# A minibinder on the sheet of a TusA-related sulfurtransferase

The binder covered an edge of the β-sheet in a TusA-related sulfurtransferase from Salipaludibacillus, along with part of the sheet's face and a spot on a neighboring helix. All structures were predicted, and each mutation's effect came from comparing modelled interfaces, with nothing measured experimentally.

Target sequence: MQIKKLENGQAEIDVRELVNNGGHPKDDILQYLSSIPKGTITKIHVPHEAEPLVHLMKTYQVDVAREKLGEGHFCLHTIKR

Starting binder, 85 residues: SKEEELEELVEEIEELLKALKDREFPLEELAEIAFSLAENPLFEVESIDIEGDYLKVKLKIGEWEIEAIAEDGKVKSIKVKSSKN

Structure prediction before any mutation:
């Protein structure tokens, strides 16, 4: 799972190809979110609503806004509390 | 009394949301307000969903559920529901 650091201090992760190829990045994503400082903003691109992941993020003290960008493309806008 | 405090909080939130109804409000600012509310431990943010100019926020406060929908930069719908009535 590749994490792209942006110039504004935010991070970006795109797992759409991984998931579309049958991968399950949930544990890697949650491990990353557990390791980052409070206030870190991460944008996570997924191919579906990812409801199970979104619900788990709440238990990891991560707030999520889900944006639908088109068919097969959602962005989870996350902030670490 | 926790129940009285929650009812008062929900009434205040409902009045605030009604005052915002039909006012133009940028979607970016609405999303930031929703994230700020999530910092308050009395609020449980069920979901924040964005598609273009459409924003839907669901909040849970005790047994109350508040759903606010904004579209085209305006708050369009506010729903408050309790399991008691």
């Amino acid at each position: 799972m590749q994490i792209k650091k942006l110039e504004n201090g935010q991070a970006e992760i795109d797992v759409r190809e991984l998931v579309n190829n049958g991968g399950h990045p949930k544990d890697d994503i949650l491990q990353y979110l557990s390791s980052i400082p409070k206030g870190t903003i991460t944008k996570i691109h997924v191919p579906h609503e990812a409801e199970p992941l979104v619900h788990l993020m709440k238990t990891y003290q991560v707030d999520v806004a889900r944006e639908k960008l088109g068919e097969g493309h959602f962005c989870l806008h996350t902030i670490k509390r | 009394s926790k129940e009285e405090e929650l009812e008062e909080l929900v009434e205040e939130i409902e009045e605030l949301l009604k005052a915002l109804k039909d006012r133009e409000f940028p979607l970016e600012e609405l999303a930031e307000i929703a994230f700020s509310l999530a910092e308050n431990p009395l609020f449980e943010v069920e979901s924040i969903d964005i598609e273009g100019d459409y924003l839907k926020v669901k909040l849970k406060i005790g047994e109350w559920e508040i759903e606010a929908i904004a579209e085209d930069g305006k708050v369009k719908s506010i729903k408050v529901k309790s399991s008691k009535n």

In the starting model, the binder's first strand paired with the target's edge strand, I48 and I50 making backbone hydrogen bonds to target R66 and K68. Binder D49 formed a salt bridge with R66, and F35, on the second helix, rested against target I79. Each variant was made from, and compared with, the best design up to that point, called the working design.

## The paired strand and the helix beside it

The first variant combined A38S and E46D. Binder A38, in the second helix, grazed target D63 and R81, while E46, in the first strand, had a backbone hydrogen bond to target K58. Computed binding was essentially unchanged, and neither mutation was kept. S38 gained a hydrogen bond to D63, and D46 retained the bond to K58. An exposed hydrogen bond often gains little, since it replaces bonds to water.

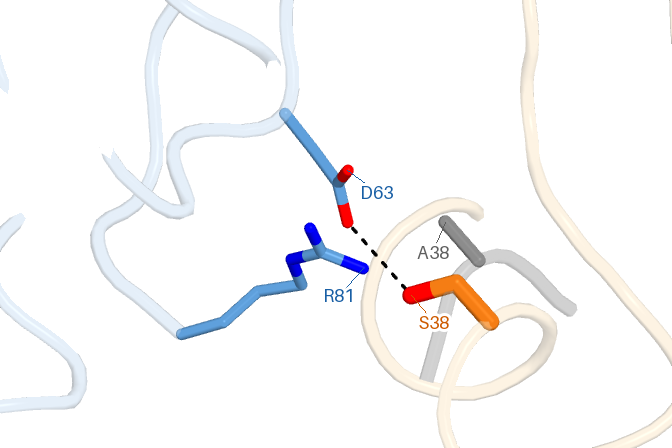
A38S beside target D63 and R81, with the old side chain in gray, the new one in orange and target residues in blue. Each close-up shows one of several predicted models, with close polar atoms joined by dashes; some don't hold up in repeat predictions, and the text doesn't count them.

E51L replaced a first-strand glutamate that lay against target K68. The calculation disfavored it, and the binder could no longer be placed reliably. Glutamate may suit this position because it offers a negative charge near the lysine, although no salt bridge had been seen.

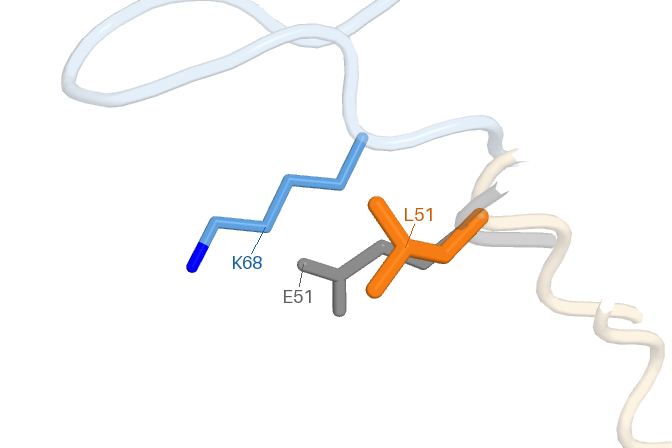
E51L and target K68.

F35Y came together with E46Q, altering the ring that touched target I79 and the residue bonded to K58. This variant ranked about level with the start and was set aside. The binder shifted, leaving Y35 only brushing target D63, while Q46 held the backbone bond. The shift and the second mutation made tyrosine's own effect hard to judge.

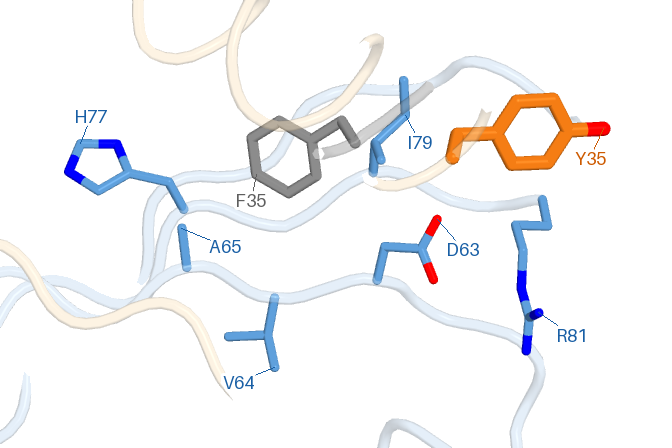
F35Y with target D63, V64, A65, H77, I79 and R81.

Another variant paired F43S, at a loop residue with no lasting target contact, with I50D. Binder I50 was hydrogen-bonded to the backbone of target R66 and K68 and leaned on E67. Computed binding fell sharply, and the pose became uncertain. Aspartate favors strands poorly and would put a negative charge near E67, so I50D was a plausible cause, but F43S may have contributed.

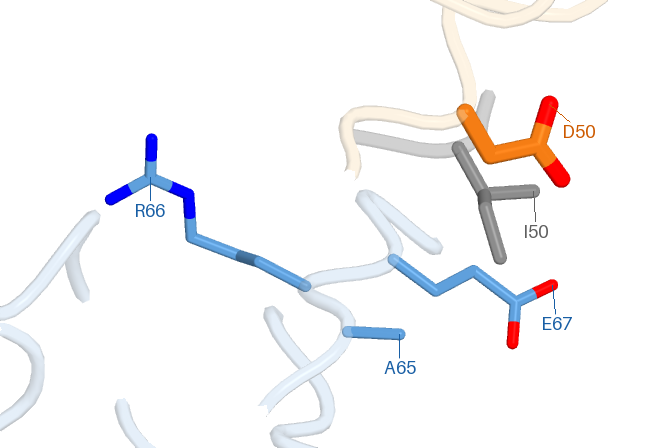
I50D, with the variant overlaid on the earlier design's pose, near target A65, R66 and E67.

## The sheet face and the binder's scaffold

A31I enlarged a second-helix alanine that had no consistent contact with the target. It was computed to be favorable, and this variant became the working design. I31 reached target A65 and H77, probably covering a patch of the sheet that alanine was too short to reach.

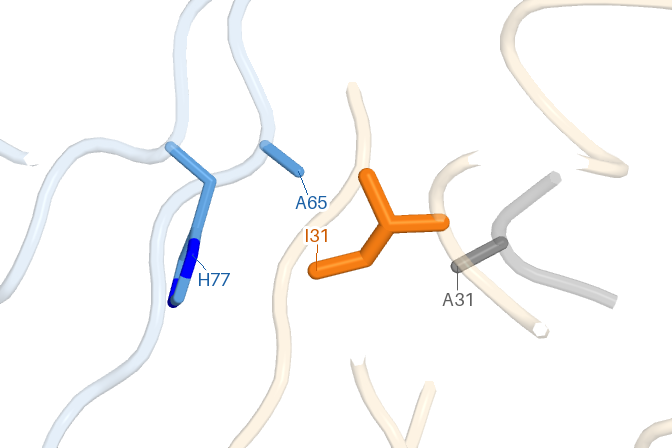
A31I with target A65 and H77.

A70I changed a residue in the binder's third strand, away from the interface. The ranking hardly moved, so alanine stayed. Isoleucine did not engage the target either, which likely explained the neutral result.

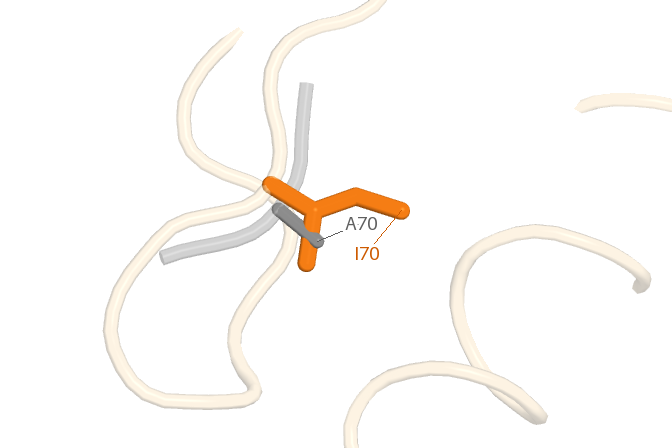
A70I, with no target residue near enough to show.

L6Y lay in the first helix, where leucine was also clear of the target. The calculation was indifferent to it, and it was dropped. The tyrosine found nothing on the target to touch.

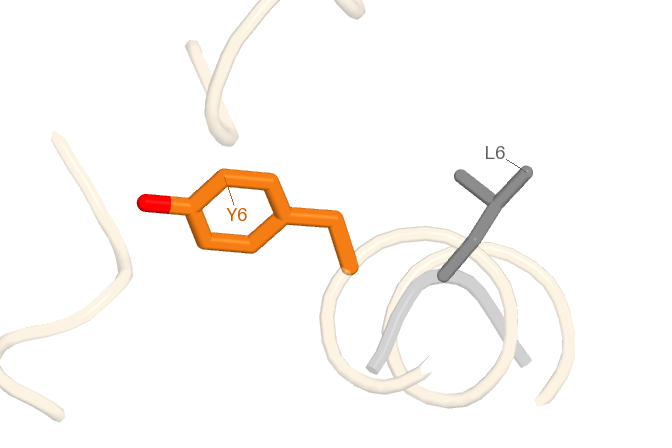
L6Y, with the old binder overlaid on the new pose and no target residue within range.

E32L, in the second helix, was tried with L55M, in the second strand. Neither original residue made a persistent target contact. Computed binding rose greatly, and both joined A31I in the working design. L32 just reached target I41, and M55 stayed off the interface. Removing a charge near a hydrophobic residue may have helped, as might altered packing within the binder. So light a contact did not account for the size of the gain, and neither mutation could be credited alone.

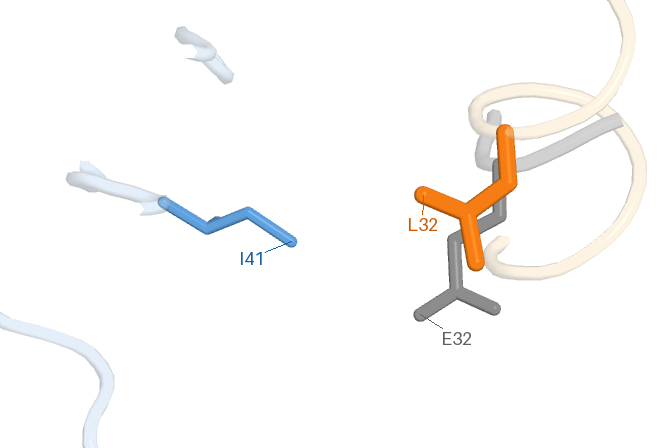
E32L and target I41.

## The patch around target D63 and I79

In the working design, binder F35 now lay against target D63, V64, A65, T78 and I79, with a backbone hydrogen bond to R81. F35L was strongly disfavored by the calculation. Leucine kept much of the packing but lost T78 and the R81 bond. Binder A38 settled against D63, while a salt bridge from binder E28 to target K43 disappeared. Hydrophobicity alone seemed insufficient without the broad, flat ring.

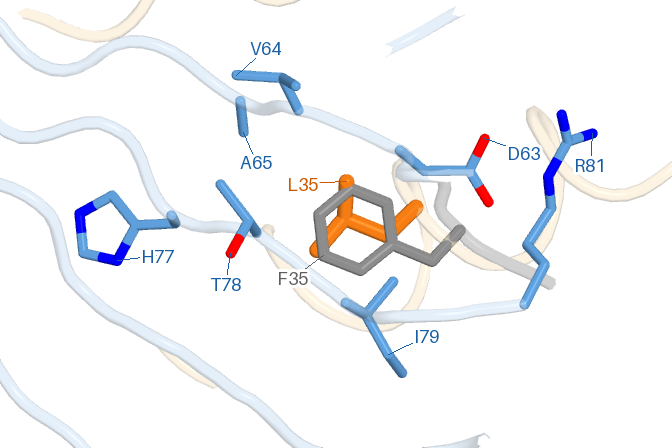
F35L among target D63, V64, A65, H77, T78, I79 and R81.

F35S put a small polar side chain into the same patch. It ranked far lower than the working design. Serine made only a hydrogen bond to target D63. Binder L27 picked up target H77 and I31 picked up I79, but these additions apparently could not replace the surface that the ring had buried.

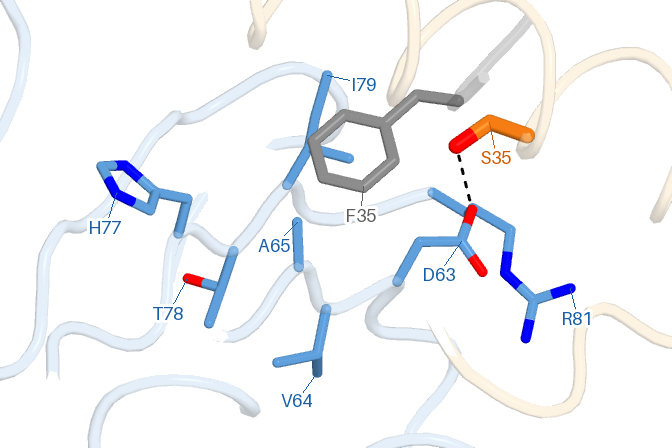
F35S against target D63, V64, A65, H77, T78, I79 and R81.

F35Y was then tried alone, adding a hydroxyl to that closely surrounded ring. Computed binding went down steeply, and phenylalanine stayed. Y35 touched target D63, V64 and I79 and hydrogen-bonded to the backbone of V64, A65 and H77, but no longer packed against A65 or T78. Those bonds perhaps failed to repay the cost of burying a hydroxyl. The earlier, neutral tyrosine variant had carried E46Q and shifted its pose, and it was compared with a design in which F35 had less contact to lose.

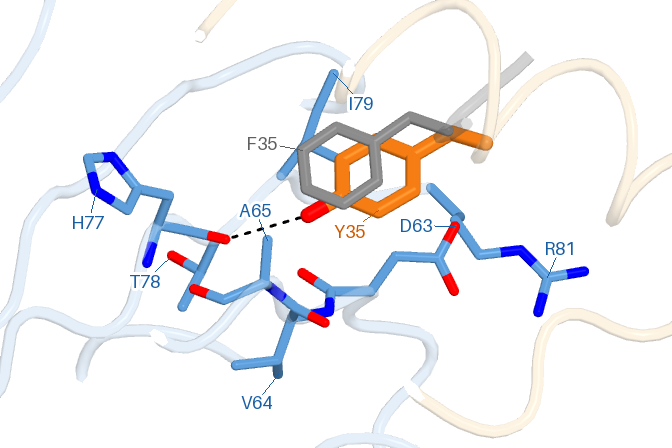
F35Y surrounded by target D63, V64, A65, H77, T78, I79 and R81.

## The loop before the paired strand

F43V shrank a binder loop residue that had no regular contact with the target. The calculation favored it by a wide margin, and it entered the working design. V43 also stayed off the target, but nearby binder V45 now packed against target D63. The effect was probably indirect, with the smaller side chain letting the start of the strand settle closer. Serine here had been tried only alongside I50D, so it remained unclear whether any small residue would do.

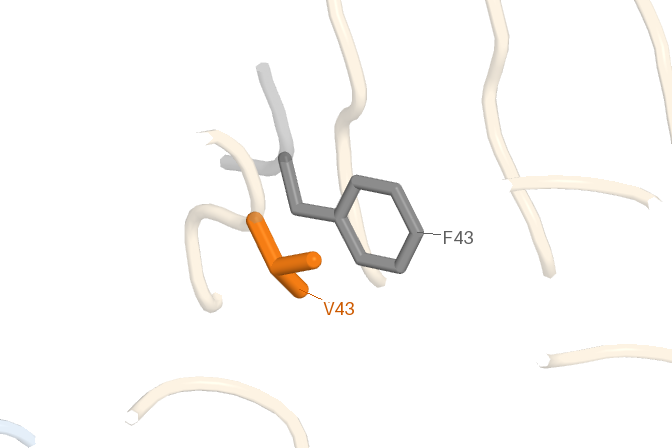
F43V, with no target residue close enough to draw.

## The rim and center of the helix contact

L32M was combined with E46A. Binder L32 had skimmed target I41, and E46 still held its backbone bond to K58. Computed binding stayed about the same, and the working design was left as it was. M32 made fuller contact with I41, and A46 preserved the K58 bond. As with aspartate and glutamine at 46, a bond made through the backbone seemed to need no particular side chain.

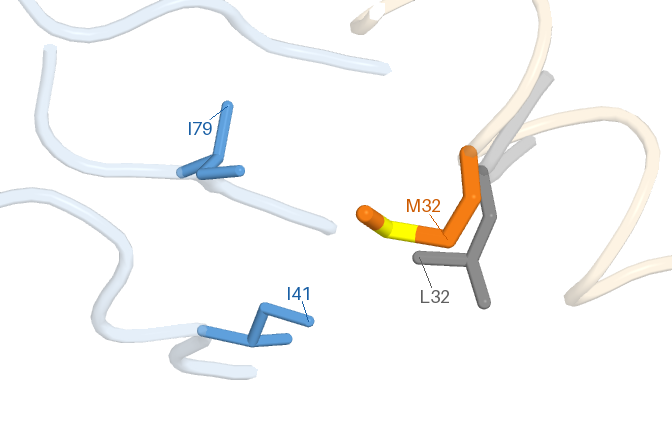
L32M near target I41 and I79.

F35Q and D49E were introduced together. Binder F35 at this stage touched target D63, V64, A65, H77, T78 and I79, and D49 was salt-bridged to R66. The pair was computed to be highly unfavorable. Q35 retained D63 and I79 and hydrogen-bonded to the H77 backbone, while binder V45 lost D63. Because E49 kept the salt bridge and also packed against R66, the missing ring was the likelier cause, though the two were not separated.

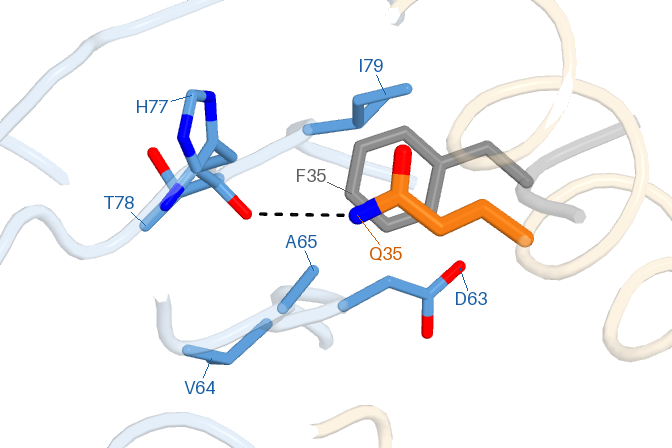
F35Q with target D63, V64, A65, H77, T78 and I79.

F35E placed a negative charge where the ring spanned those same target residues. The variant ranked much lower. E35 only grazed I79 and R81, binder I31 came away from A65 and H77, and the E28 salt bridge to K43 was lost. A carboxylate was probably ill suited to a largely nonpolar patch bordered by the acidic D63, and the disturbance appeared to spread along the helix.

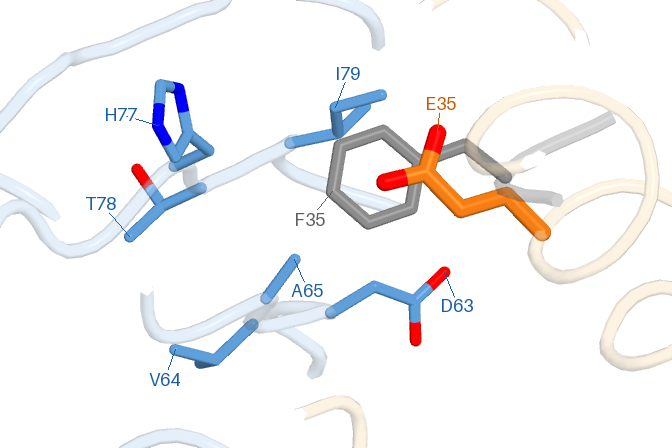
F35E facing target D63, V64, A65, H77, T78 and I79.

F35Q was also paired with P41Y, changing both the ring on that patch and a binder loop proline that lay off the interface. Computed binding dropped a long way. Q35 touched only target D63, and Y41 did not engage the target. Binder E28 lost K43, I31 lost H77 and V45 lost D63. The pattern resembled the other losses of the ring, although removing proline could also have altered the loop.

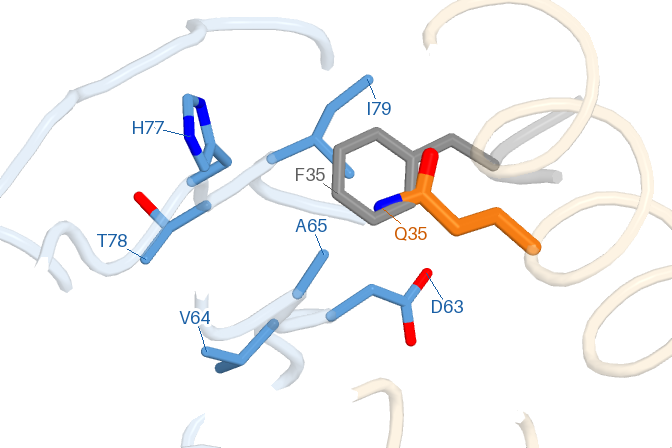
F35Q beside target D63, V64, A65, H77, T78 and I79.

## What this target wants from a binder

The best design carried A31I, E32L, F43V and L55M. It ranked far above the start, and its interface was predicted with confidence.

Final binder: SKEEELEELVEEIEELLKALKDREFPLEELILIAFSLAENPLVEVESIDIEGDYMKVKLKIGEWEIEAIAEDGKVKSIKVKSSKN

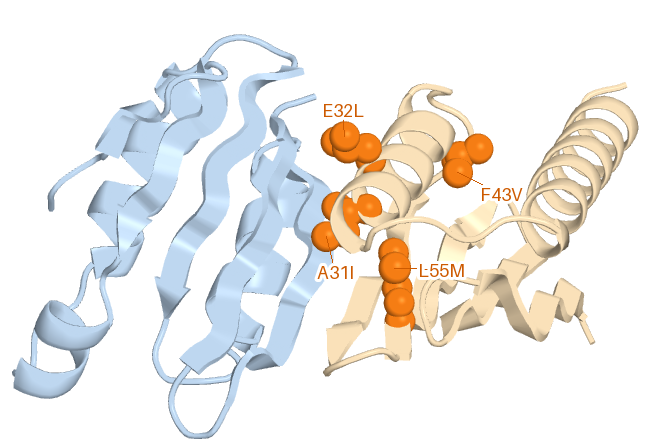
The final complex, with the target in pale blue, the binder in pale orange and side chains that differ from the start as orange spheres.

The predictions favored a binder that paired a strand with the target's sheet edge and laid hydrophobic helix residues across its face. On the helix, they favored phenylalanine at 35, over the patch formed by target D63 to A65 and H77 to I79, and isoleucine at 31, against A65 and H77. Binder E28 added a salt bridge to target K43. Leucine or methionine at 32 suited the rim near target I41, though the gain with L32 was inseparable from L55M.

Along the strand, the favored design kept I48 and I50 bonded to the target backbone, an acidic residue at 49 for target R66, and glutamate at 51 beside K68. Valine at 43 was preferred to phenylalanine and brought binder V45 against target D63. Position 46 appeared tolerant, and the distant mutations at 6 and 70 made no appreciable difference.

The calculations argued against leucine at 51 and, less conclusively, aspartate at 50. Above all, once the ring at 35 was well seated, they disfavored every replacement tried, whether aliphatic, polar, charged or tyrosine, even when it brought new hydrogen bonds.